The target is small ribosomal subunit protein uS19 from Leptospira biflexa serovar Patoc.

Target sequence: MARSLKKGPFIDDHLMKKITKLNSEGKKTPFKSWSRRSTIYPDMIGHTVMIHNGKAFVPVYVNENMIGHKLGEFAPTRTFKGHGGDKKVAKK

Starting antibody Fv, numbered sequentially along each chain: VH: EVQLVQSGAEVKKPGSSVKVSCKASGGTDDDYADSWVRQAPGQGLEWMGVINAEYGTENYAQKFQGRVTITADESTSTAYMELSSLRSEDTAVYYCARELLTGERLAYWGQGTLVTVSS VL: NFMLTQPHSVSESPGKTVTISCTRSSGKIGFFDVQWYQQRPGSAPTTVIYEDKKRPSGVPDRFSGSIDSSSNSASLTISGLKTEDEADYYCQSYDGSFFDSVFGGGTKLTVL

Predicted complex (target, then binder):
């Protein structure tokens, strides 16, 4: 029962855990994620997340201007496959 | 603790397809994706692709693009790998393996499914 | 595409130390995480090192991983060798273009 009782905008737990781990170690190695729906947090600045766009992983380097946006906005689909294609104009 | 149980060994003719199943039981709070890895006799490990069942999306190794289809059925906790246009060099043990997303690694492996392709 | 090259086989006596190399043909080793897997005969692989040098719970600290940027290689080092360590060992990392997983060719470790 996922409710708005959580603080802050949505972020998948595994994504925040990975970012927290990398930060505690001073590492910026790229990693893959399917979490297009997660909100970009300040903790993510300087990381590269390889975001799946339905077809391939797209590298998303996170900067300050992206905070508050969803990761998927920066990994747009290349080809519509019926009803689910993203139409957002994501800036890379 | 997660256990992955795969379907039984298969003997296939060249040109046909094979579909291997991988049923998960047990649980963990960790987020995951399920990979498929094969191993030809006397050879090394070869990654084939991955599916994240929660998101319903898959990614395939370039070598297998167009011949492999990976799917999942969350209601039965079962992942599937189908390989088409089989050749003798596709003879291998096929593993499903659960990838933990926090620490990217293949942490849990099925027992393997031998697929033999012979005339 | 790139390759991860490992020696075909290595051998060493019980109680000694062995190092298995894993050389990356293009792109910098260690920019992408390196994993190491152990496969005993007739069994599925298990993880012994992930993220270059981390050990999963239950893996003894005599297993260690390292990165050498000058030779563009990763290494798995096993000290205090035991007969139970006899297995095939695979390194694994990622393709920079598609982020596919790629395994090294494997190294057979014999403990004599």

None of these binders has been made or assayed, so every structure and binding effect is a prediction.

The first variant carries VH A33D/E58T and VL F98T, and its predicted binding is stronger. In CDR-H1, A33 only rests against target W34. Aspartate keeps that contact, hydrogen-bonds to W34 and forms a salt bridge with target K32. VH 58 holds target H52 through its backbone either way, and VL 98 still only grazes target F57. D33 is thus the likeliest contributor, though it is not tested alone. This becomes the working design.

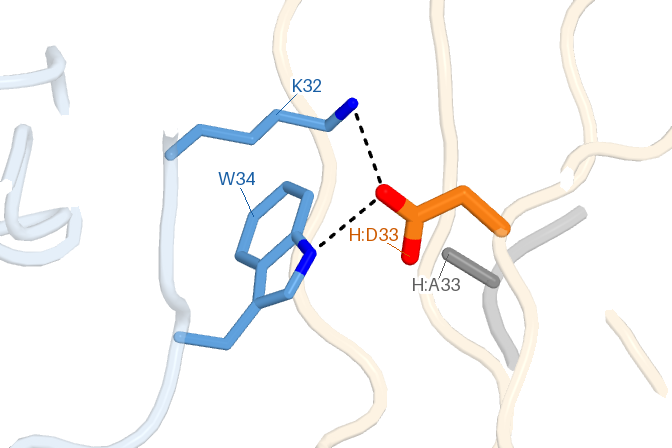
VH A33D beside target K32 and W34, with the old side chain gray, the new one orange and target residues blue. Only one of the repeated predictions is pictured each time, with dashes for its possible hydrogen bonds; the discussion ignores those that don't recur across predictions.

VH L101Q with VL T98L/F99L makes predicted binding much weaker. In the working design, VH L101 lies against target H14, and VL F99 in CDR-L3 nestles among target F31, K32, M50 and F57. Making one polar and removing the other's ring may loosen both patches, but the variant has no reliable pose in which to check this.

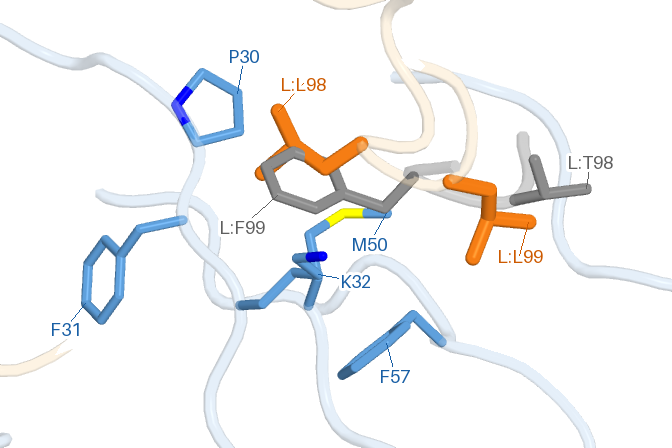
VL T98L/F99L with target P30, F31, K32, M50 and F57.

With VH N52M alone, predicted binding is much weaker. N52 in CDR-H2 sits against target W34, and with methionine the complex cannot be modelled with confidence. The longer side chain may be hard to accommodate in this version of the loop.

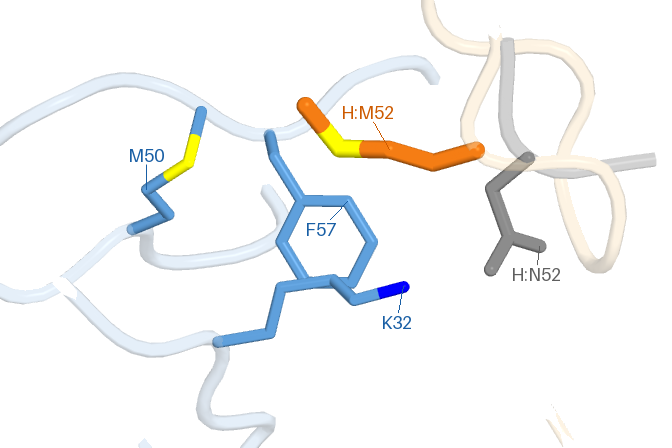
VH N52M with target K32, M50 and F57, the old binder superposed on the new pose.

Combining VH N59W/L101K with VL E51A gives much weaker predicted binding, with no dependable placement. The mutations replace the side chains that hydrogen-bond to target H52 (N59), touch target H14 (L101) and pair with target K21 (E51). Bulk at VH 59 and a more positive charge facing a lysine-rich helix are both plausible causes.

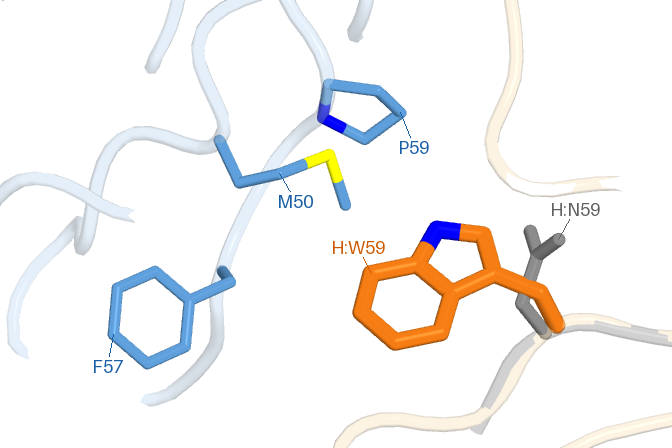
VH N59W with target M50, F57 and P59, the old binder overlaid on the new pose.

For VH N52V/T57V, predicted binding is much weaker. Both original residues lean on target W34, and T57 also meets target H52. Valine removes their polar groups and adds a branch near the backbone at 52, which might disturb CDR-H2. The new pose is too uncertain to tell.

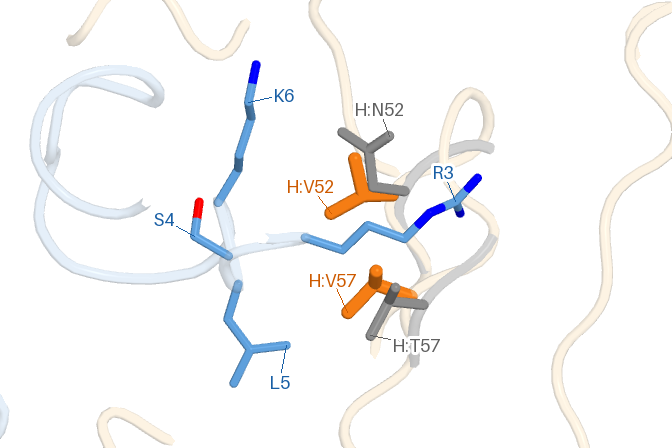
VH N52V/T57V with target R3, S4, L5 and K6, the old binder superposed on the new pose.

VH T57G/E104D makes predicted binding much stronger. Glycine gives up threonine's packing against target W34 and H52, only brushing W34. In CDR-H3, E104 has no steady partner, whereas the shorter aspartate forms a salt bridge with target K21. VH Y55 also settles against target H14, while VL F99 leaves target F57. A better-placed charge, a more pliable CDR-H2 or both could explain the gain. Both mutations enter the working design.

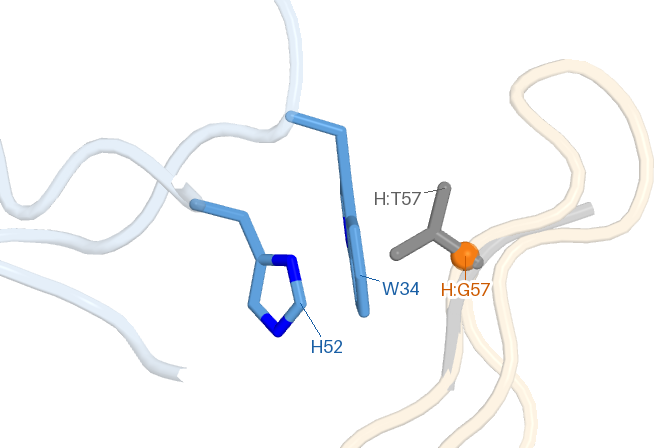
VH T57G beside target W34 and H52.

Pairing VH T58I with VL F99W leaves predicted binding weaker. Isoleucine keeps the backbone hydrogen bond to target H52. Tryptophan retains phenylalanine's contacts and reaches target F57, but the salt bridges from VH E99 to target K32 and from VH E54 to target R37 disappear. The larger ring may gain surface at the expense of charge pairing.

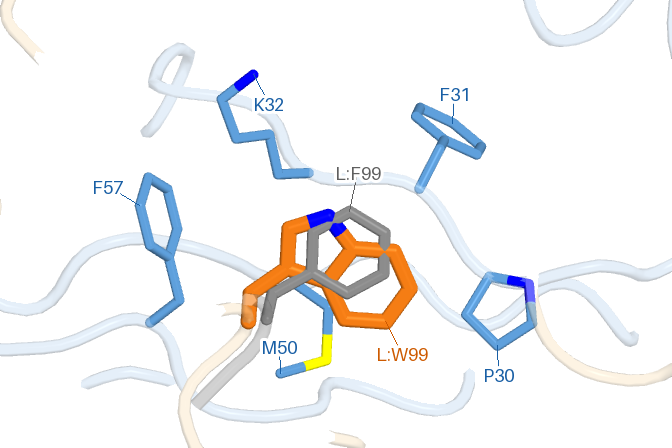
VL F99W among target P30, F31, K32, M50 and F57.

VH T58D with VL F31L leaves predicted binding essentially unchanged. D58 keeps the backbone bond to target H52 and adds a salt bridge to target K88, while leucine covers target P30 as phenylalanine does. VH E54 trades target R37 for K92, so gains and losses may cancel. Neither mutation is kept.

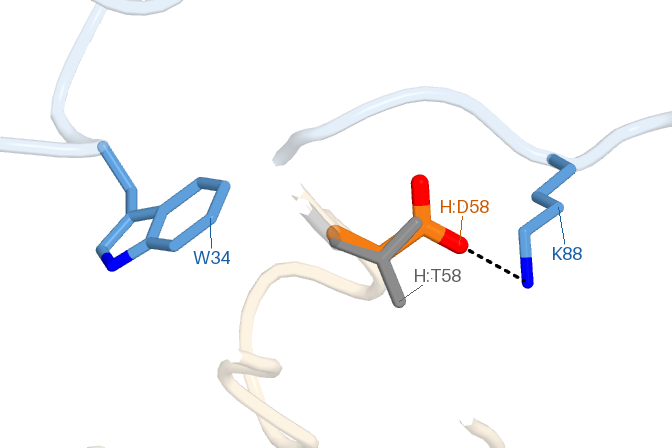
VH T58D with target W34 and K88.

The variant VH Y55F/G57T/D104E has much weaker predicted binding and no trustworthy pose. It reverses the earlier T57G/E104D pair, replacing the aspartate that meets target K21. It also removes the hydroxyl of Y55, a residue that hydrogen-bonds to target D12 and H14. These costs cannot be separated here.

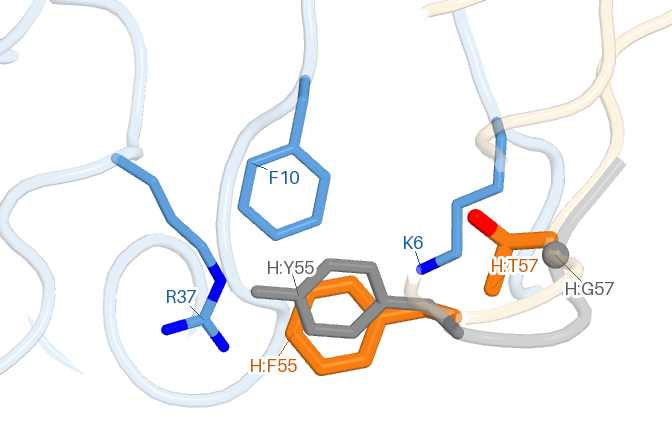
VH Y55F/G57T with target K6, F10 and R37, the old binder overlaid on the new pose.

With VH V50M/N52L and VL F31V, predicted binding is weaker. VH 50 moves from target W34 to F57, L52 spreads across target W34, H52 and F57, and VL 31 leaves target P30 for K92. VH D33 loses its hydrogen bond to W34, suggesting that the larger CDR-H2 side chains shift the fit around that ring.

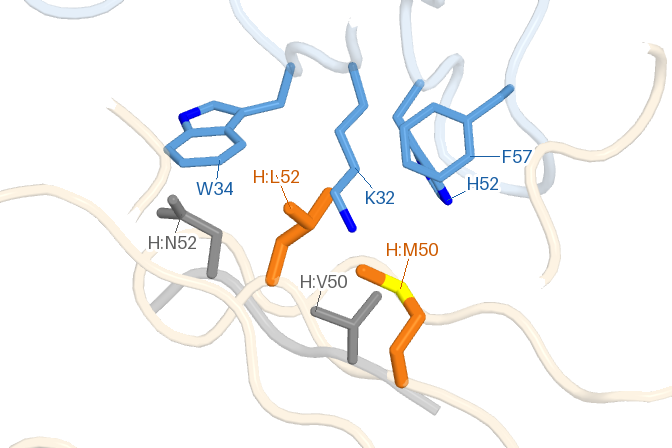
VH V50M/N52L with target K32, W34, H52 and F57.

Introducing VH D33Y and VL K54W/S97W makes predicted binding much weaker. Tyrosine lies against target K32 and W34 and bonds to the K32 backbone, but cannot supply aspartate's salt bridge. In CDR-L2, W54 forfeits the bridge to target E25 and finds no steady partner, while W97 stays as peripheral as serine. Exchanging charge pairs for aromatic bulk is the probable cost.

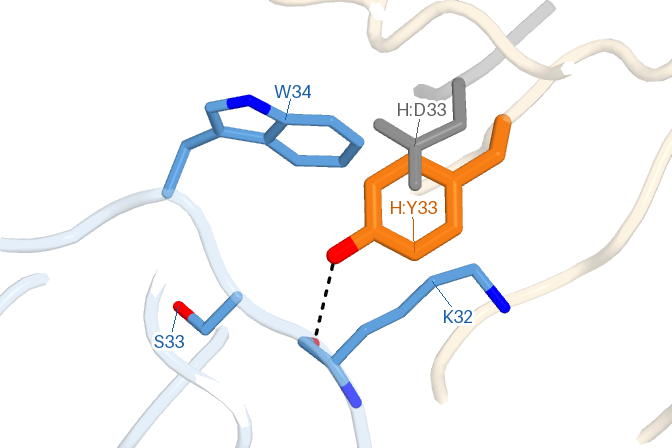
VH D33Y beside target K32, S33 and W34.

VH N59S with VL F99W yields weaker predicted binding. The small serine still meets target F57 but no longer reaches target H52. Tryptophan again adds contact with F57, and again the salt bridge between VH E99 and target K32 is lost. That repetition casts suspicion on F99W, although neither variant isolates it.

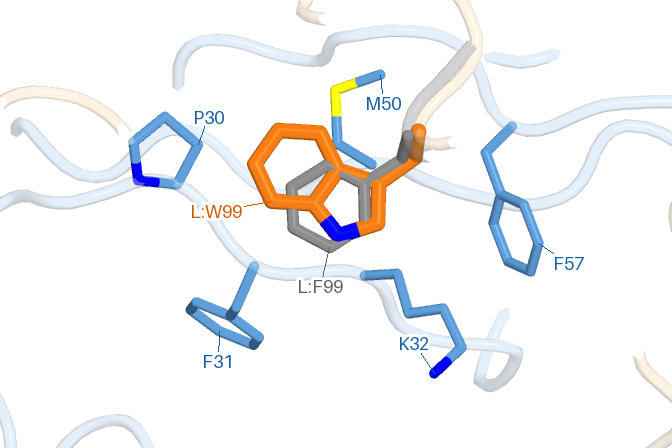
VL F99W against target P30, F31, K32, M50 and F57.

On its own, VH G103E makes predicted binding stronger. Glycine's backbone hydrogen bond to target K18 goes, and glutamate only skims target K18 and K21. The new contacts come from its CDR-H3 neighbours: T102 meets target H14 and makes a backbone hydrogen bond to K21, and D104 pairs with K18. The benefit therefore seems indirect, perhaps from a reseated loop and more negative charge near the lysines. The working design takes on E103.

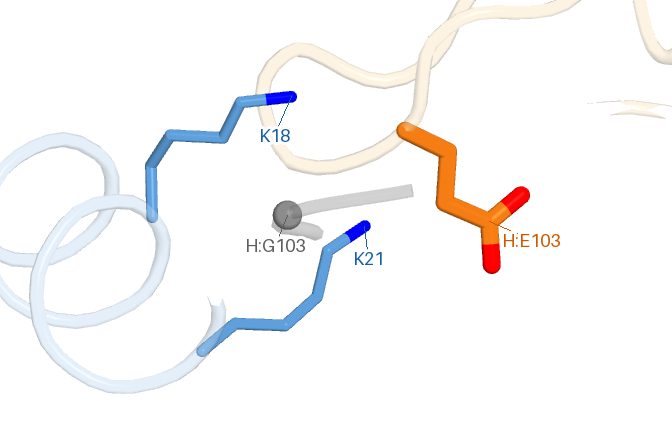
VH G103E with target K18 and K21, the old binder superposed on the new pose.

When VH N52M is made in this background, predicted binding is slightly weaker. Methionine touches target W34 as asparagine does, but VH Y55 loses its hydrogen bonds to target D12 and H14. The penalty is far milder than before, so it depends on the surrounding sequence. G57 may give the loop more room, though CDR-H3 has changed too.

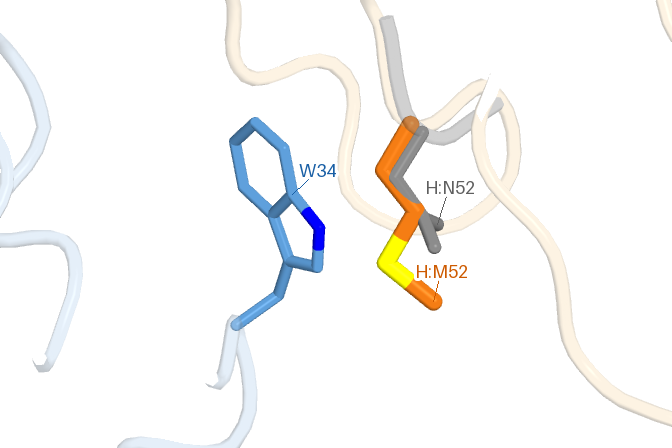
VH N52M beside target W34.

VH Y55F/G57V results in slightly weaker predicted binding. Phenylalanine lies against target H14, W34, S35 and R37 but cannot make tyrosine's hydrogen bonds to D12 and H14. Valine restores packing from position 57 onto target W34 and H52. The added contact may partly offset the missing hydroxyl, which appears useful but dispensable here.

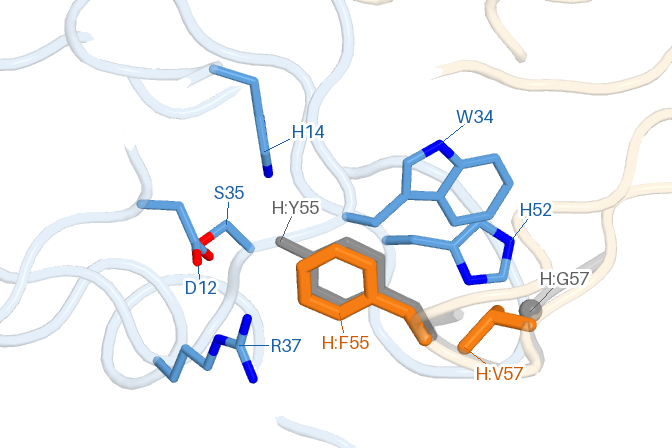
VH Y55F/G57V with target D12, H14, W34, S35, R37 and H52.

For VH D33F/Y55H with VL D33P, predicted binding is weaker. VH F33 touches target K32 and W34 without aspartate's salt bridge or hydrogen bond. Of tyrosine's partners, histidine keeps only W34. In CDR-L1, proline stays against target T29 but loses the bridge to target K27. Each mutation removes polar interactions, so the cost may be shared.

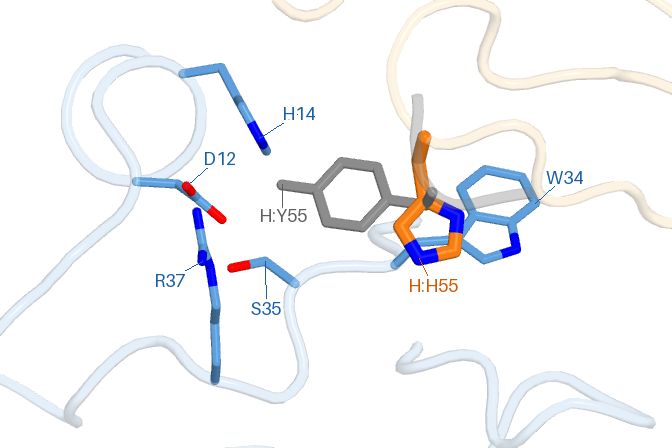
VH Y55H with target D12, H14, W34, S35 and R37.

The single mutation VL F99G makes predicted binding slightly weaker. The ring's contacts with target P30, F31, K32 and M50 vanish, as do the salt bridges from VH D33 and E99 to K32. A backbone hydrogen bond from glycine to K32, with new contacts from VL F31 to target K28 and T29, may explain why so much change costs so little.

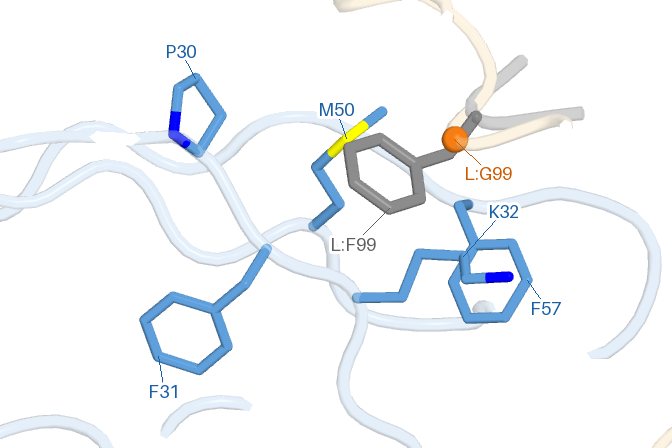
VL F99G with target P30, F31, K32, M50 and F57.

With VH N59Q/L101I, predicted binding is weaker. Glutamine stays against target F57 and adds hydrogen bonds to its backbone and to target H52, while isoleucine keeps leucine's contact with target H14. VH T102 loses its own contact with H14, but the contacts do not clearly explain the decline.

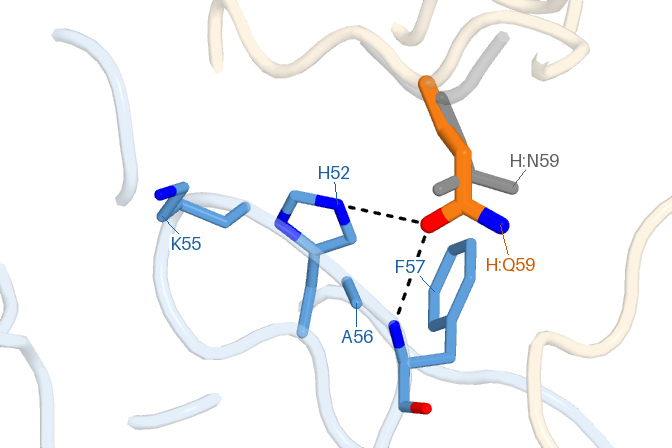
VH N59Q with target H52, K55, A56 and F57.

VH T58W leaves predicted binding about the same. The hydrogen bond to target H52 comes from the backbone and survives, and the large ring finds no partner of its own. This suggests that the side chain at 58 matters little. The working design retains threonine.

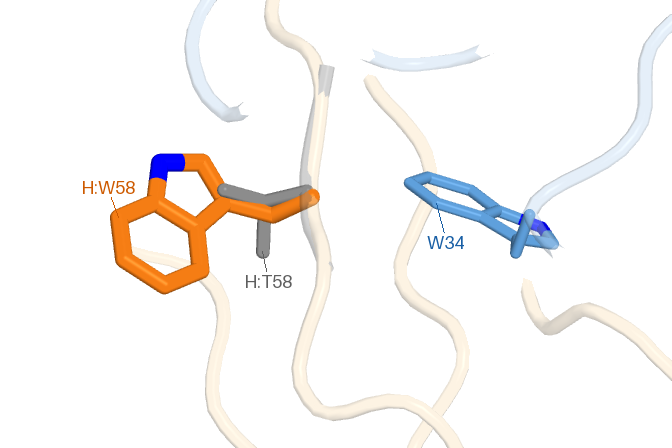
VH T58W with target W34.

The best design overall is the working design reached with VH G103E. It carries VH A33D/T57G/E58T/G103E/E104D and VL F98T, its interface is modelled with confidence, and its predicted binding is much stronger than that of the starting Fv.

Final sequence: VH: EVQLVQSGAEVKKPGSSVKVSCKASGGTDDDYDDSWVRQAPGQGLEWMGVINAEYGGTNYAQKFQGRVTITADESTSTAYMELSSLRSEDTAVYYCARELLTEDRLAYWGQGTLVTVSS VL: NFMLTQPHSVSESPGKTVTISCTRSSGKIGFFDVQWYQQRPGSAPTTVIYEDKKRPSGVPDRFSGSIDSSSNSASLTISGLKTEDEADYYCQSYDGSTFDSVFGGGTKLTVL

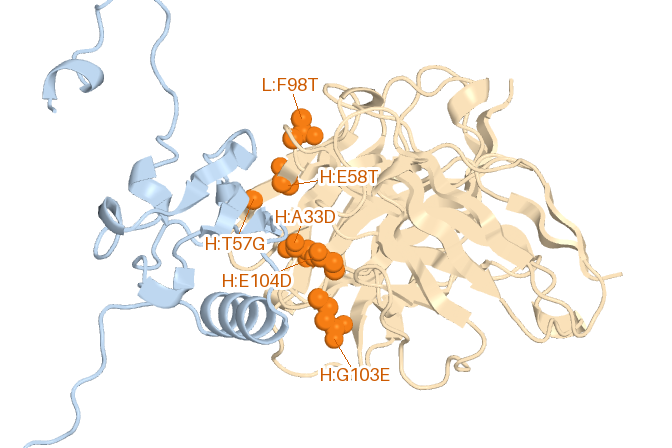
The whole final complex, with the target pale blue, the binder pale orange and side chains that differ from the start as orange spheres.

Against uS19, the predictions favor a close fit around target W34, surrounded by acidic side chains that meet the target's basic residues. VH D33 serves both purposes, bonding to W34 and joining VH E99 on target K32. Compact V50 and N52 in VH line the same tryptophan, and VH Y55 offers both a ring for packing and a hydroxyl toward target D12 and H14. Glycine is the preferred residue at VH 57, though its benefit is never separated from that of VH D104.

Along the target helix bearing K18 and K21, the predictions favor an acidic CDR-H3 with E103 and D104, alongside leucine at VH 101 against target H14. Further salt bridges join VH E54 to target R37, and VL D33, E51 and K54 to target K27, K21 and E25 respectively. Phenylalanine at VL 99 suits the patch formed by target P30, F31, K32 and M50, and asparagine at VH 59 suits target F57. VH 58 works through its backbone and appears tolerant.

The changes to avoid are those that replace paired charges with aromatic residues, or enlarge VH 50, 52 or 59 or VL 99, although most of that evidence comes from combined mutations. Extra contact alone is a poor guide, since several variants gain it while losing established polar interactions and are predicted to bind more weakly.